Designing a minibinder against a DUF4404 domain

This site poses a problem of mixed chemistry. Its helices present oily leucines and isoleucines alongside charged glutamates and lysines, so a binder has to cover the former without stranding the latter away from water or a partner. The target is a DUF4404 domain-containing protein from Fastidiosibacteraceae, and the binder is a 77-residue pair of helices joined by a loop. Every structure and outcome here is a computed prediction, untested by experiment.

Target sequence: MPQDTIAKIKEILKTSDKLNFDDTEHLSELLDQLQIELKSLPESEKAQALEIANLTKQKVEMSKLQDPKEADFSDLEQAIIEYEVSHPRLTHTVRSICNLLSSIGI

Starting binder: SEEEIKELRRLFKELIKEIHEVQVELLEAEIEVAEEEMEEGEEGIELLERIKMRYRRLKRVFERMIRRIEEELAEEQ

Predicted complex (target, then binder):
């Protein structure tokens, strides 16, 4: 329920007099980025894993029809890299939030 | 005041924990899919094993972060 927790945080930021405008604006921007990244995750816990598994299966089937020495796995490797990047992207946004909170004394 | 800052601190810890829980759940699902493909596949098993090992390592990292946050939240009670 990250969306509910984000909404609660935004409400406090909106009404607080203790934080300066630049810090609350920066934090709100990071929370907005976090919401975008969370919404871009597959709703099913298996959706992105199924995409990689389907690409793996397709490449294996193609190698059975083609000379395996000439089979190209670059699409599968790129898909794995893109998956790993998407998870670090969420982690990066969380880290940015933590760094900002530390700098403003929260 | 101080009550608002304390509540913000608590809510951010809860948010980060919730995000890590989502990351763990996603990695668990992906490990399960990789294991199912390994049972079917004759080729690509080494690649799937490499993927599975990477996902297990990431899962352990997030699980450690969750436990640390749970400890911090318990201390604040």
């Amino acid at each position: 329920m990250p969306q509910d927790t984000i909404a609660k945080i935004k409400e406090i930021l909106k009404t607080s007099d203790k934080l300066n405008f630049d810090d609350t604006e920066h934090l709100s921007e990071l929370l907005d980025q976090l919401q975008i990244e969370l919404k871009s995750l597959p709703e099913s816990e298996k959706a992105q894993a199924l995409e990689i598994a389907n690409l793996t299966k397709q490449k294996v089937e193609m190698s059975k029809l083609q000379d395996p020495k000439e089979a190209d796995f670059s699409d599968l490797e790129q898909a794995i890299i893109e998956y790993e990047v998407s998870h670090p992207r969420l982690t990066h946004t969380v880290r940015s939030i933590c760094n900002l909170l530390s700098s403003i004394g929260i | 005041s101080e009550e608002e800052i304390k509540e913000l601190r608590r809510l951010f810890k809860e948010l980060i924990k919730e995000i890590h829980e989502v990351q763990v759940e996603l990695l668990e699902a992906e490990i399960e899919v990789a294991e199912e493909e390994m049972e079917e596949g004759e080729e690509g098993i080494e690649l799937l094993e490499r993927i599975k090992m990477r996902y297990r390592r990431l899962k352990r990292v997030f699980e450690r972060m969750i436990r640390r946050i749970e400890e911090e939240l318990a201390e604040e009670q």

Each mutant is made from, and compared with, the best design so far, called the current lead. Target residues are marked as such, and all others belong to the binder.

1. R9->Y, E25->V and G44->A: keep or toss, binding-wise? Result: Toss; predicted binding worsens greatly. In the starting design, R9 in the first helix rests against target I106, E25 has no lasting contact, and G44 in the loop grazes target V60. The mutant cannot be placed reliably on the target, so no single swap can be blamed.

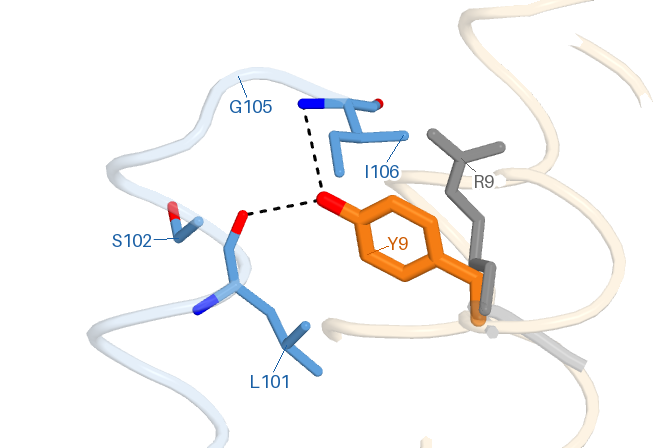
R9->Y near target L101, S102, G105 and I106, with the old side chain gray, the new one orange and target residues blue. Here and below, any dashes link polar atoms that lie close in one sampled model; a bond that most other predictions lack is treated as absent in the text.

2. Is the E30->R mutant likely to gain or lose affinity? Result: Likely to gain, and it becomes the current lead. E30, in the first helix, lies against target A49 and Y83 and hydrogen-bonds to the latter. Arginine still touches both, but hydrogen-bonds to target Q48 instead and adds a salt bridge with target E45. Reversing the charge beside that glutamate probably explains the gain.

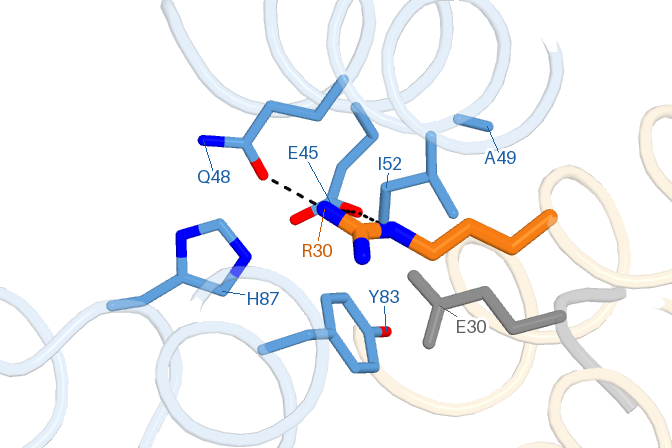
E30->R among target E45, Q48, A49, I52, Y83 and H87.

3. With L15->V and E43->R, would you expect a stronger or weaker binder? Result: Much weaker, by prediction. L15 nestles among target P2, T5, I6, I9 and L34, while E43 in the loop forms a salt bridge with target K64. No trustworthy complex emerges for the mutant. Valine may underfill the pocket, or arginine may repel the lysine.

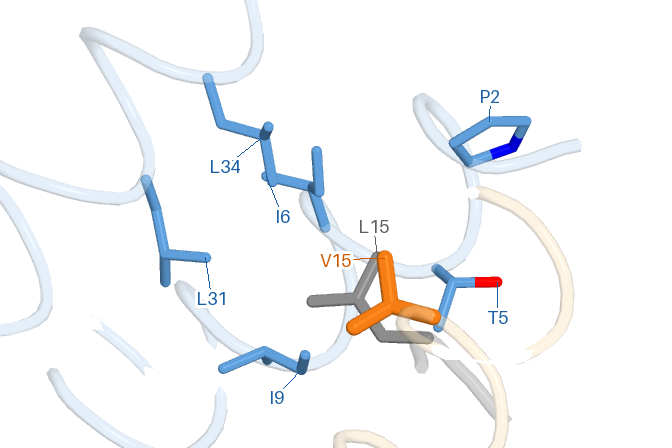
L15->V among target P2, T5, I6, I9, L31 and L34.

4. Do I16->F and L48->F give better affinity than the current lead has? Result: Yes, better predicted affinity, and both are carried forward. I16 has no consistent partner in the lead, whereas F16 reaches target C98 and L101. In the second helix, L48 meets target A53 and T56, but F48 only brushes T56. Extra nonpolar burial at 16 is a plausible cause, though the swaps come together and the whole binder shifts.

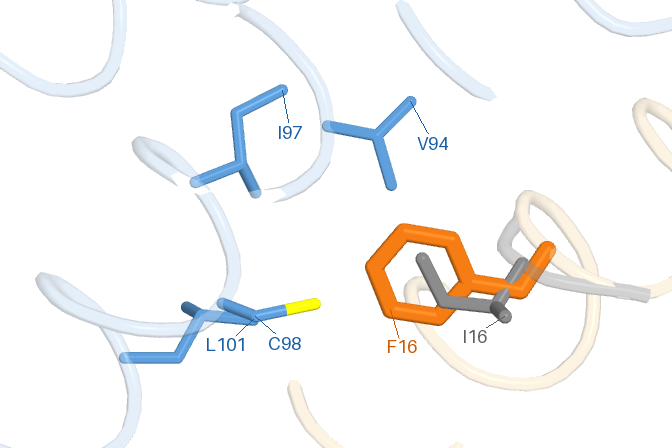
I16->F beside target V94, I97, C98 and L101.

5. Is binding diminished in the mutant with E37->L and G44->A? Result: No; predicted binding is enhanced, and this becomes the current lead. Late in the first helix, E37 forms a salt bridge with target K57. Leucine gives that up and settles against target I52, A53 and T56, a patch that may suit an uncharged side chain better. A44 makes only glancing contact, as G44 did. The binder shifts again, bringing F16 against target I97, and neither swap can take sole credit.

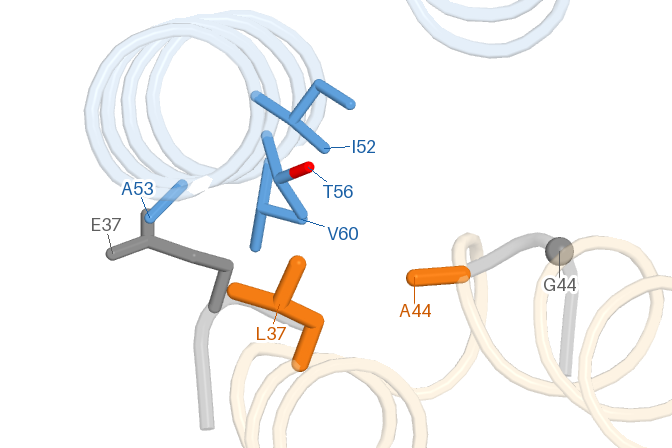
E37->L and G44->A near target I52, A53, T56 and V60, with the old binder laid onto the new pose.

6. S1->R and L47->W: keep or toss? Result: Toss; modelled binding falls sharply. At the binder's tip, R1 leans on target K18, which serine only skimmed. In the second helix, L47 fits against target L76, E77 and I80, but tryptophan leaves them for target F73. The ring may be too bulky for leucine's place, although the new charge at position 1 could also contribute.

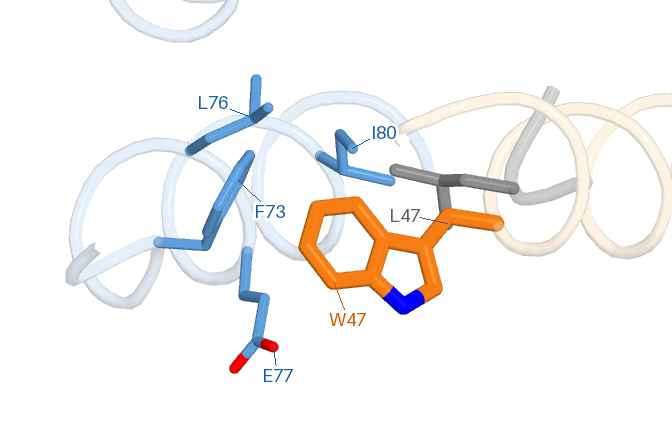
L47->W near target F73, L76, E77 and I80.

7. Are E4->D and I5->L likely to gain or lose affinity? Result: Likely neither; affinity probably holds, and the lead stays. Position 4 moves its contact from target S16 to target I12, and position 5 remains against target L19. Both swaps preserve the side chain's chemical character, which may be all this end of the helix requires.

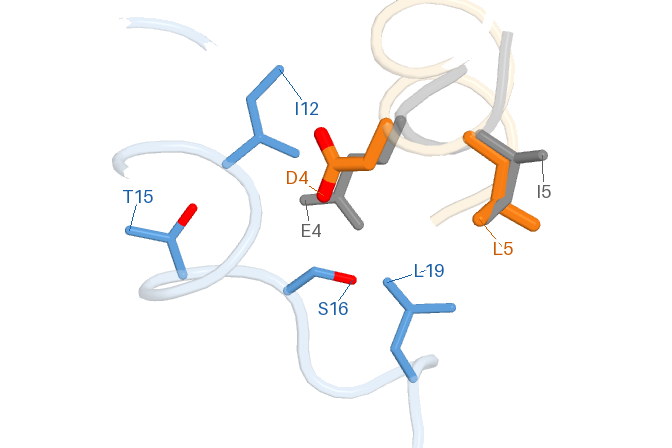
E4->D and I5->L beside target I12, T15, S16 and L19.

8. Would A34->V, E40->K and F48->Y make a stronger or weaker binder? Result: A far weaker one is predicted. Position 34 has no regular contact either way. E40 lies against target T56 and K57, and lysine loses both, perhaps through charge repulsion. F48, which in the current lead touches target I52, T56, L76 and I80, keeps only T56 as tyrosine. A hydroxyl may be unwelcome in such oily surroundings, but its effect is not isolated.

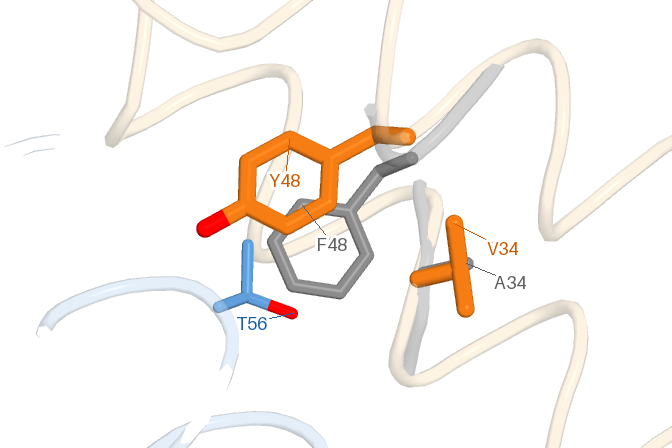
F48->Y and A34->V with target T56, the old binder laid onto the new pose.

9. Does L47->H give better affinity than the current lead has? Result: No, much poorer computed affinity. Histidine loses leucine's contact with target L76 and only skims target E77 and I80, while F48 nearby slips off target I52. This lone swap suggests that the spot needs leucine's shape and nonpolar surface, which neither histidine nor tryptophan reproduces.

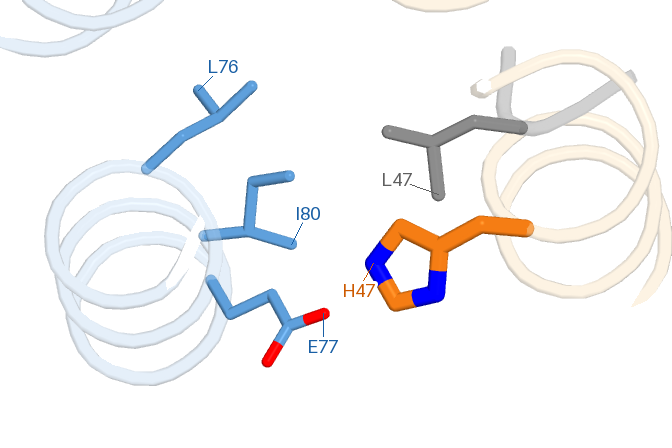
L47->H beside target L76, E77 and I80.

10. Is binding diminished with E7->Q and L37->G? Result: Yes, greatly diminished in the prediction. Q7 touches target I12 just as E7 does. Glycine, however, loses leucine's hold on target I52, A53 and T56. It offers no side chain and tends to destabilize helices, making it the likelier culprit.

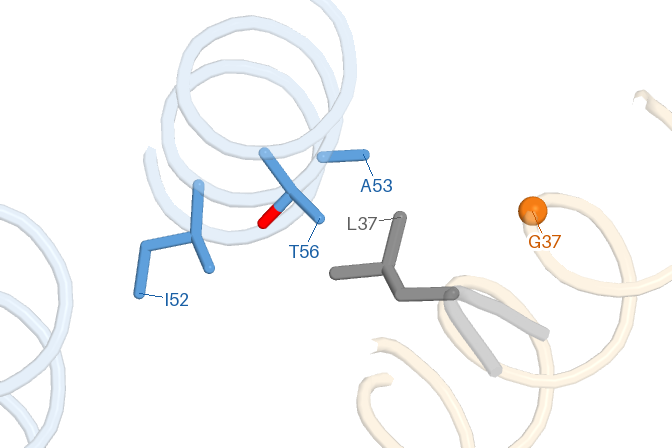
L37->G beside target I52, A53 and T56.

11. R30->I: keep or toss? Result: Toss; expected binding drops steeply. In the current lead, R30 forms a salt bridge with target E45 and hydrogen-bonds to target S86 and the backbone of target Y83. Isoleucine can do none of this, and the mutant has no dependable placement. Those polar links appear to anchor the binder.

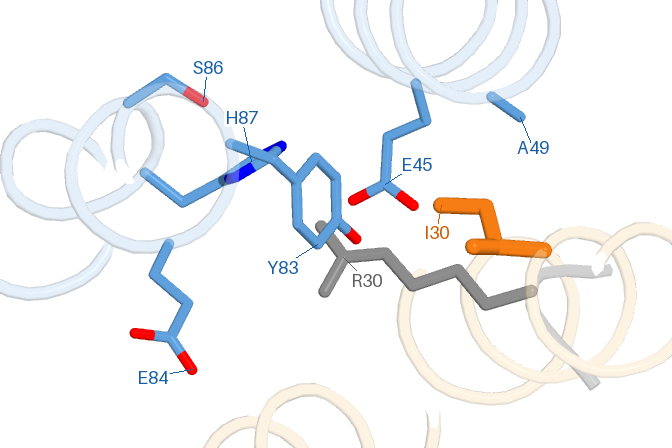
R30->I among target E45, A49, Y83, E84, S86 and H87.

12. Is Y55->M likely to gain or lose affinity? Result: Likely neither; predicted affinity holds, and the lead is unchanged. Y55, in the second helix, rests on target E84, while methionine lightly touches target Y83 and E84. I51 picks up contact with that glutamate as R54 loses it. The aromatic ring seems dispensable here.

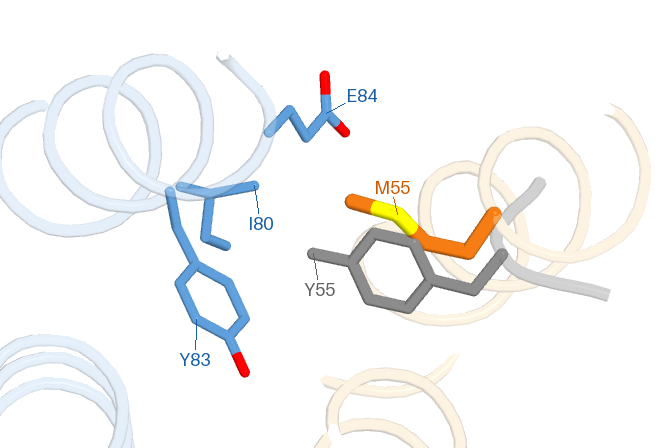
Y55->M near target I80, Y83 and E84.

13. With E18->F and R50->Y, would you expect a stronger or weaker binder? Result: Much weaker, as modelled. E18 hydrogen-bonds to target T5 and the backbone of target M1. Phenylalanine touches target P2 and L38 but cannot make those bonds. In the second helix, Y50 loses arginine's salt bridge with target E77 and finds no replacement. Either polar loss could account for the drop.

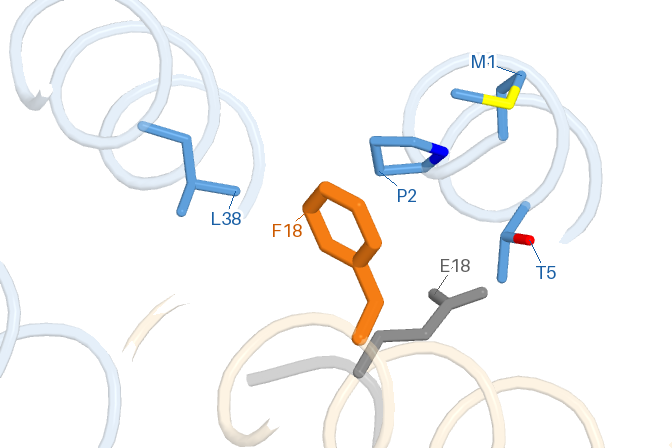
E18->F near target M1, P2, T5 and L38.

14. Do E14->R and L37->Y give better affinity than the current lead has? Result: No, far poorer predicted affinity. R14 keeps the contact with target T5 but puts a positive charge near target K8. Y37 still touches target I52 and A53 and gains hydrogen bonds to the backbone of target A49 and A53, but loses target T56. Repulsion at 14, excess bulk at 37, or both may outweigh the new bonds.

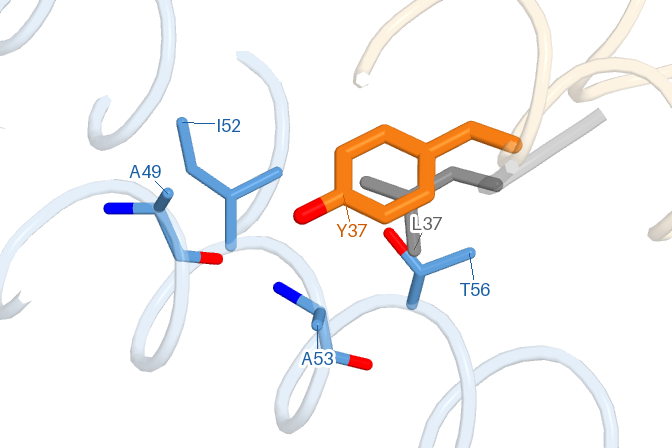
L37->Y beside target A49, I52, A53 and T56.

15. Is binding diminished with Q23->M, G41->Y and I51->A? Result: No; it is predicted to improve, and all three enter the lead. M23 grazes target L90, as glutamine did. In the loop, G41 hardly reaches target V60, whereas tyrosine spreads across target T56, K57 and V60. A51 gives up isoleucine's contact with target I80. Elsewhere, R54 gains a salt bridge with target E77, and L37 loses target I52 and T56. The surface covered by Y41 is an appealing explanation, though it is not tested alone.

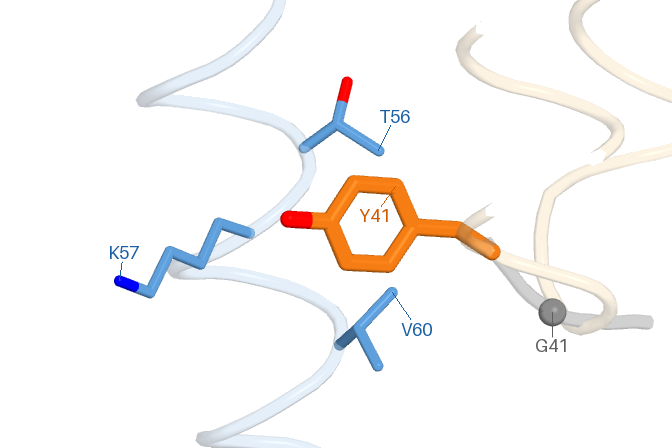
G41->Y beside target T56, K57 and V60.

16. F48->V and R50->H: keep or toss? Result: Toss; computed binding is far worse. Valine loses the ring's contacts with target I52, T56 and I80, probably because it is too short. Histidine, shorter than arginine and usually neutral, loses the salt bridge with target E77. Each swap removes a grip, so the blame cannot be divided.

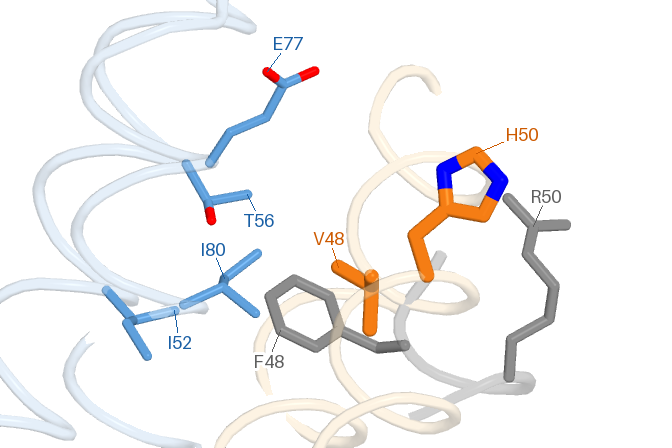
F48->V and R50->H near target I52, T56, E77 and I80.

17. Are Y41->Q and L47->N likely to gain or lose affinity? Result: Likely to lose a great deal. Q41 leaves target V60 and only brushes target T56 and K57, while N47 lets go of target L76, E77 and I80. Both polar replacements offer less surface for burial, and the asparagine fits the pattern of earlier losses at 47.

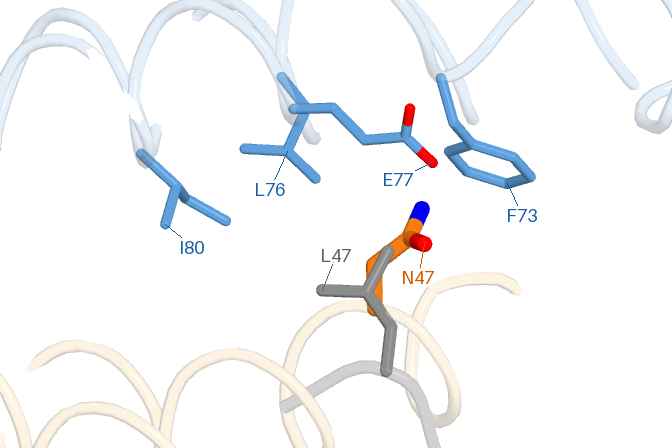
L47->N near target F73, L76, E77 and I80.

The best design overall is mutant 15, which carries I16->F, Q23->M, E30->R, E37->L, G41->Y, G44->A, L48->F and I51->A. Its modelled interface is confident, and it is predicted to bind far better than the starting design.

Final binder: SEEEIKELRRLFKELFKEIHEVMVELLEARIEVAEELMEEYEEAIELFERAKMRYRRLKRVFERMIRRIEEELAEEQ

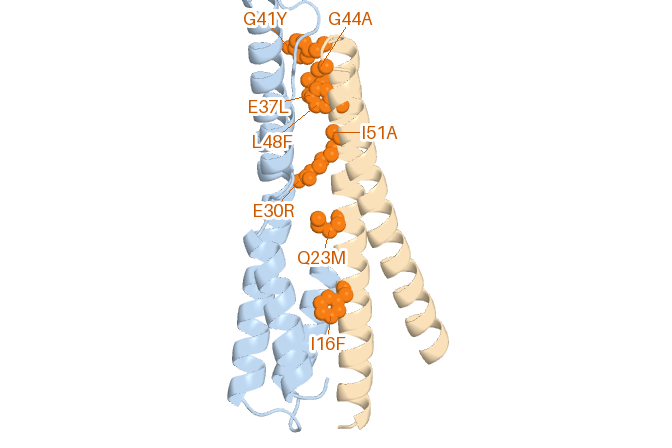
The whole final complex, with the target pale blue, the binder pale orange and side chains that differ from the start as orange spheres.

What does this target want? The predictions favor two nonpolar regions with well-matched polar partners around them. In the first helix, L8, L11, F12, L15 and F16 cover a surface that includes target I9, I12, L34, I97 and L101. Farther along, L37, Y41, L47 and F48 cover target I52, A53, T56, V60, L76 and I80. Fit seems to matter, with leucine favored at 37 and 47, phenylalanine at 16 and 48, and tyrosine at 41.

For polar partners, the predictions favor arginine at 30 facing target E45, arginines at 50 and 54 facing target E77, and glutamate at 18 bonding to target M1 and T5. The evidence is firmest for R30 and L47, where single swaps show large effects. Other preferences rest on combined swaps or contacts alone. Positions 4, 5 and 55 tolerate the replacements tried.

The predictions argue against shrinking buried side chains, putting polar or oversized residues at 47, trading salt bridges at 30 or 50 for uncharged residues, and adding positive charge near the target's lysines.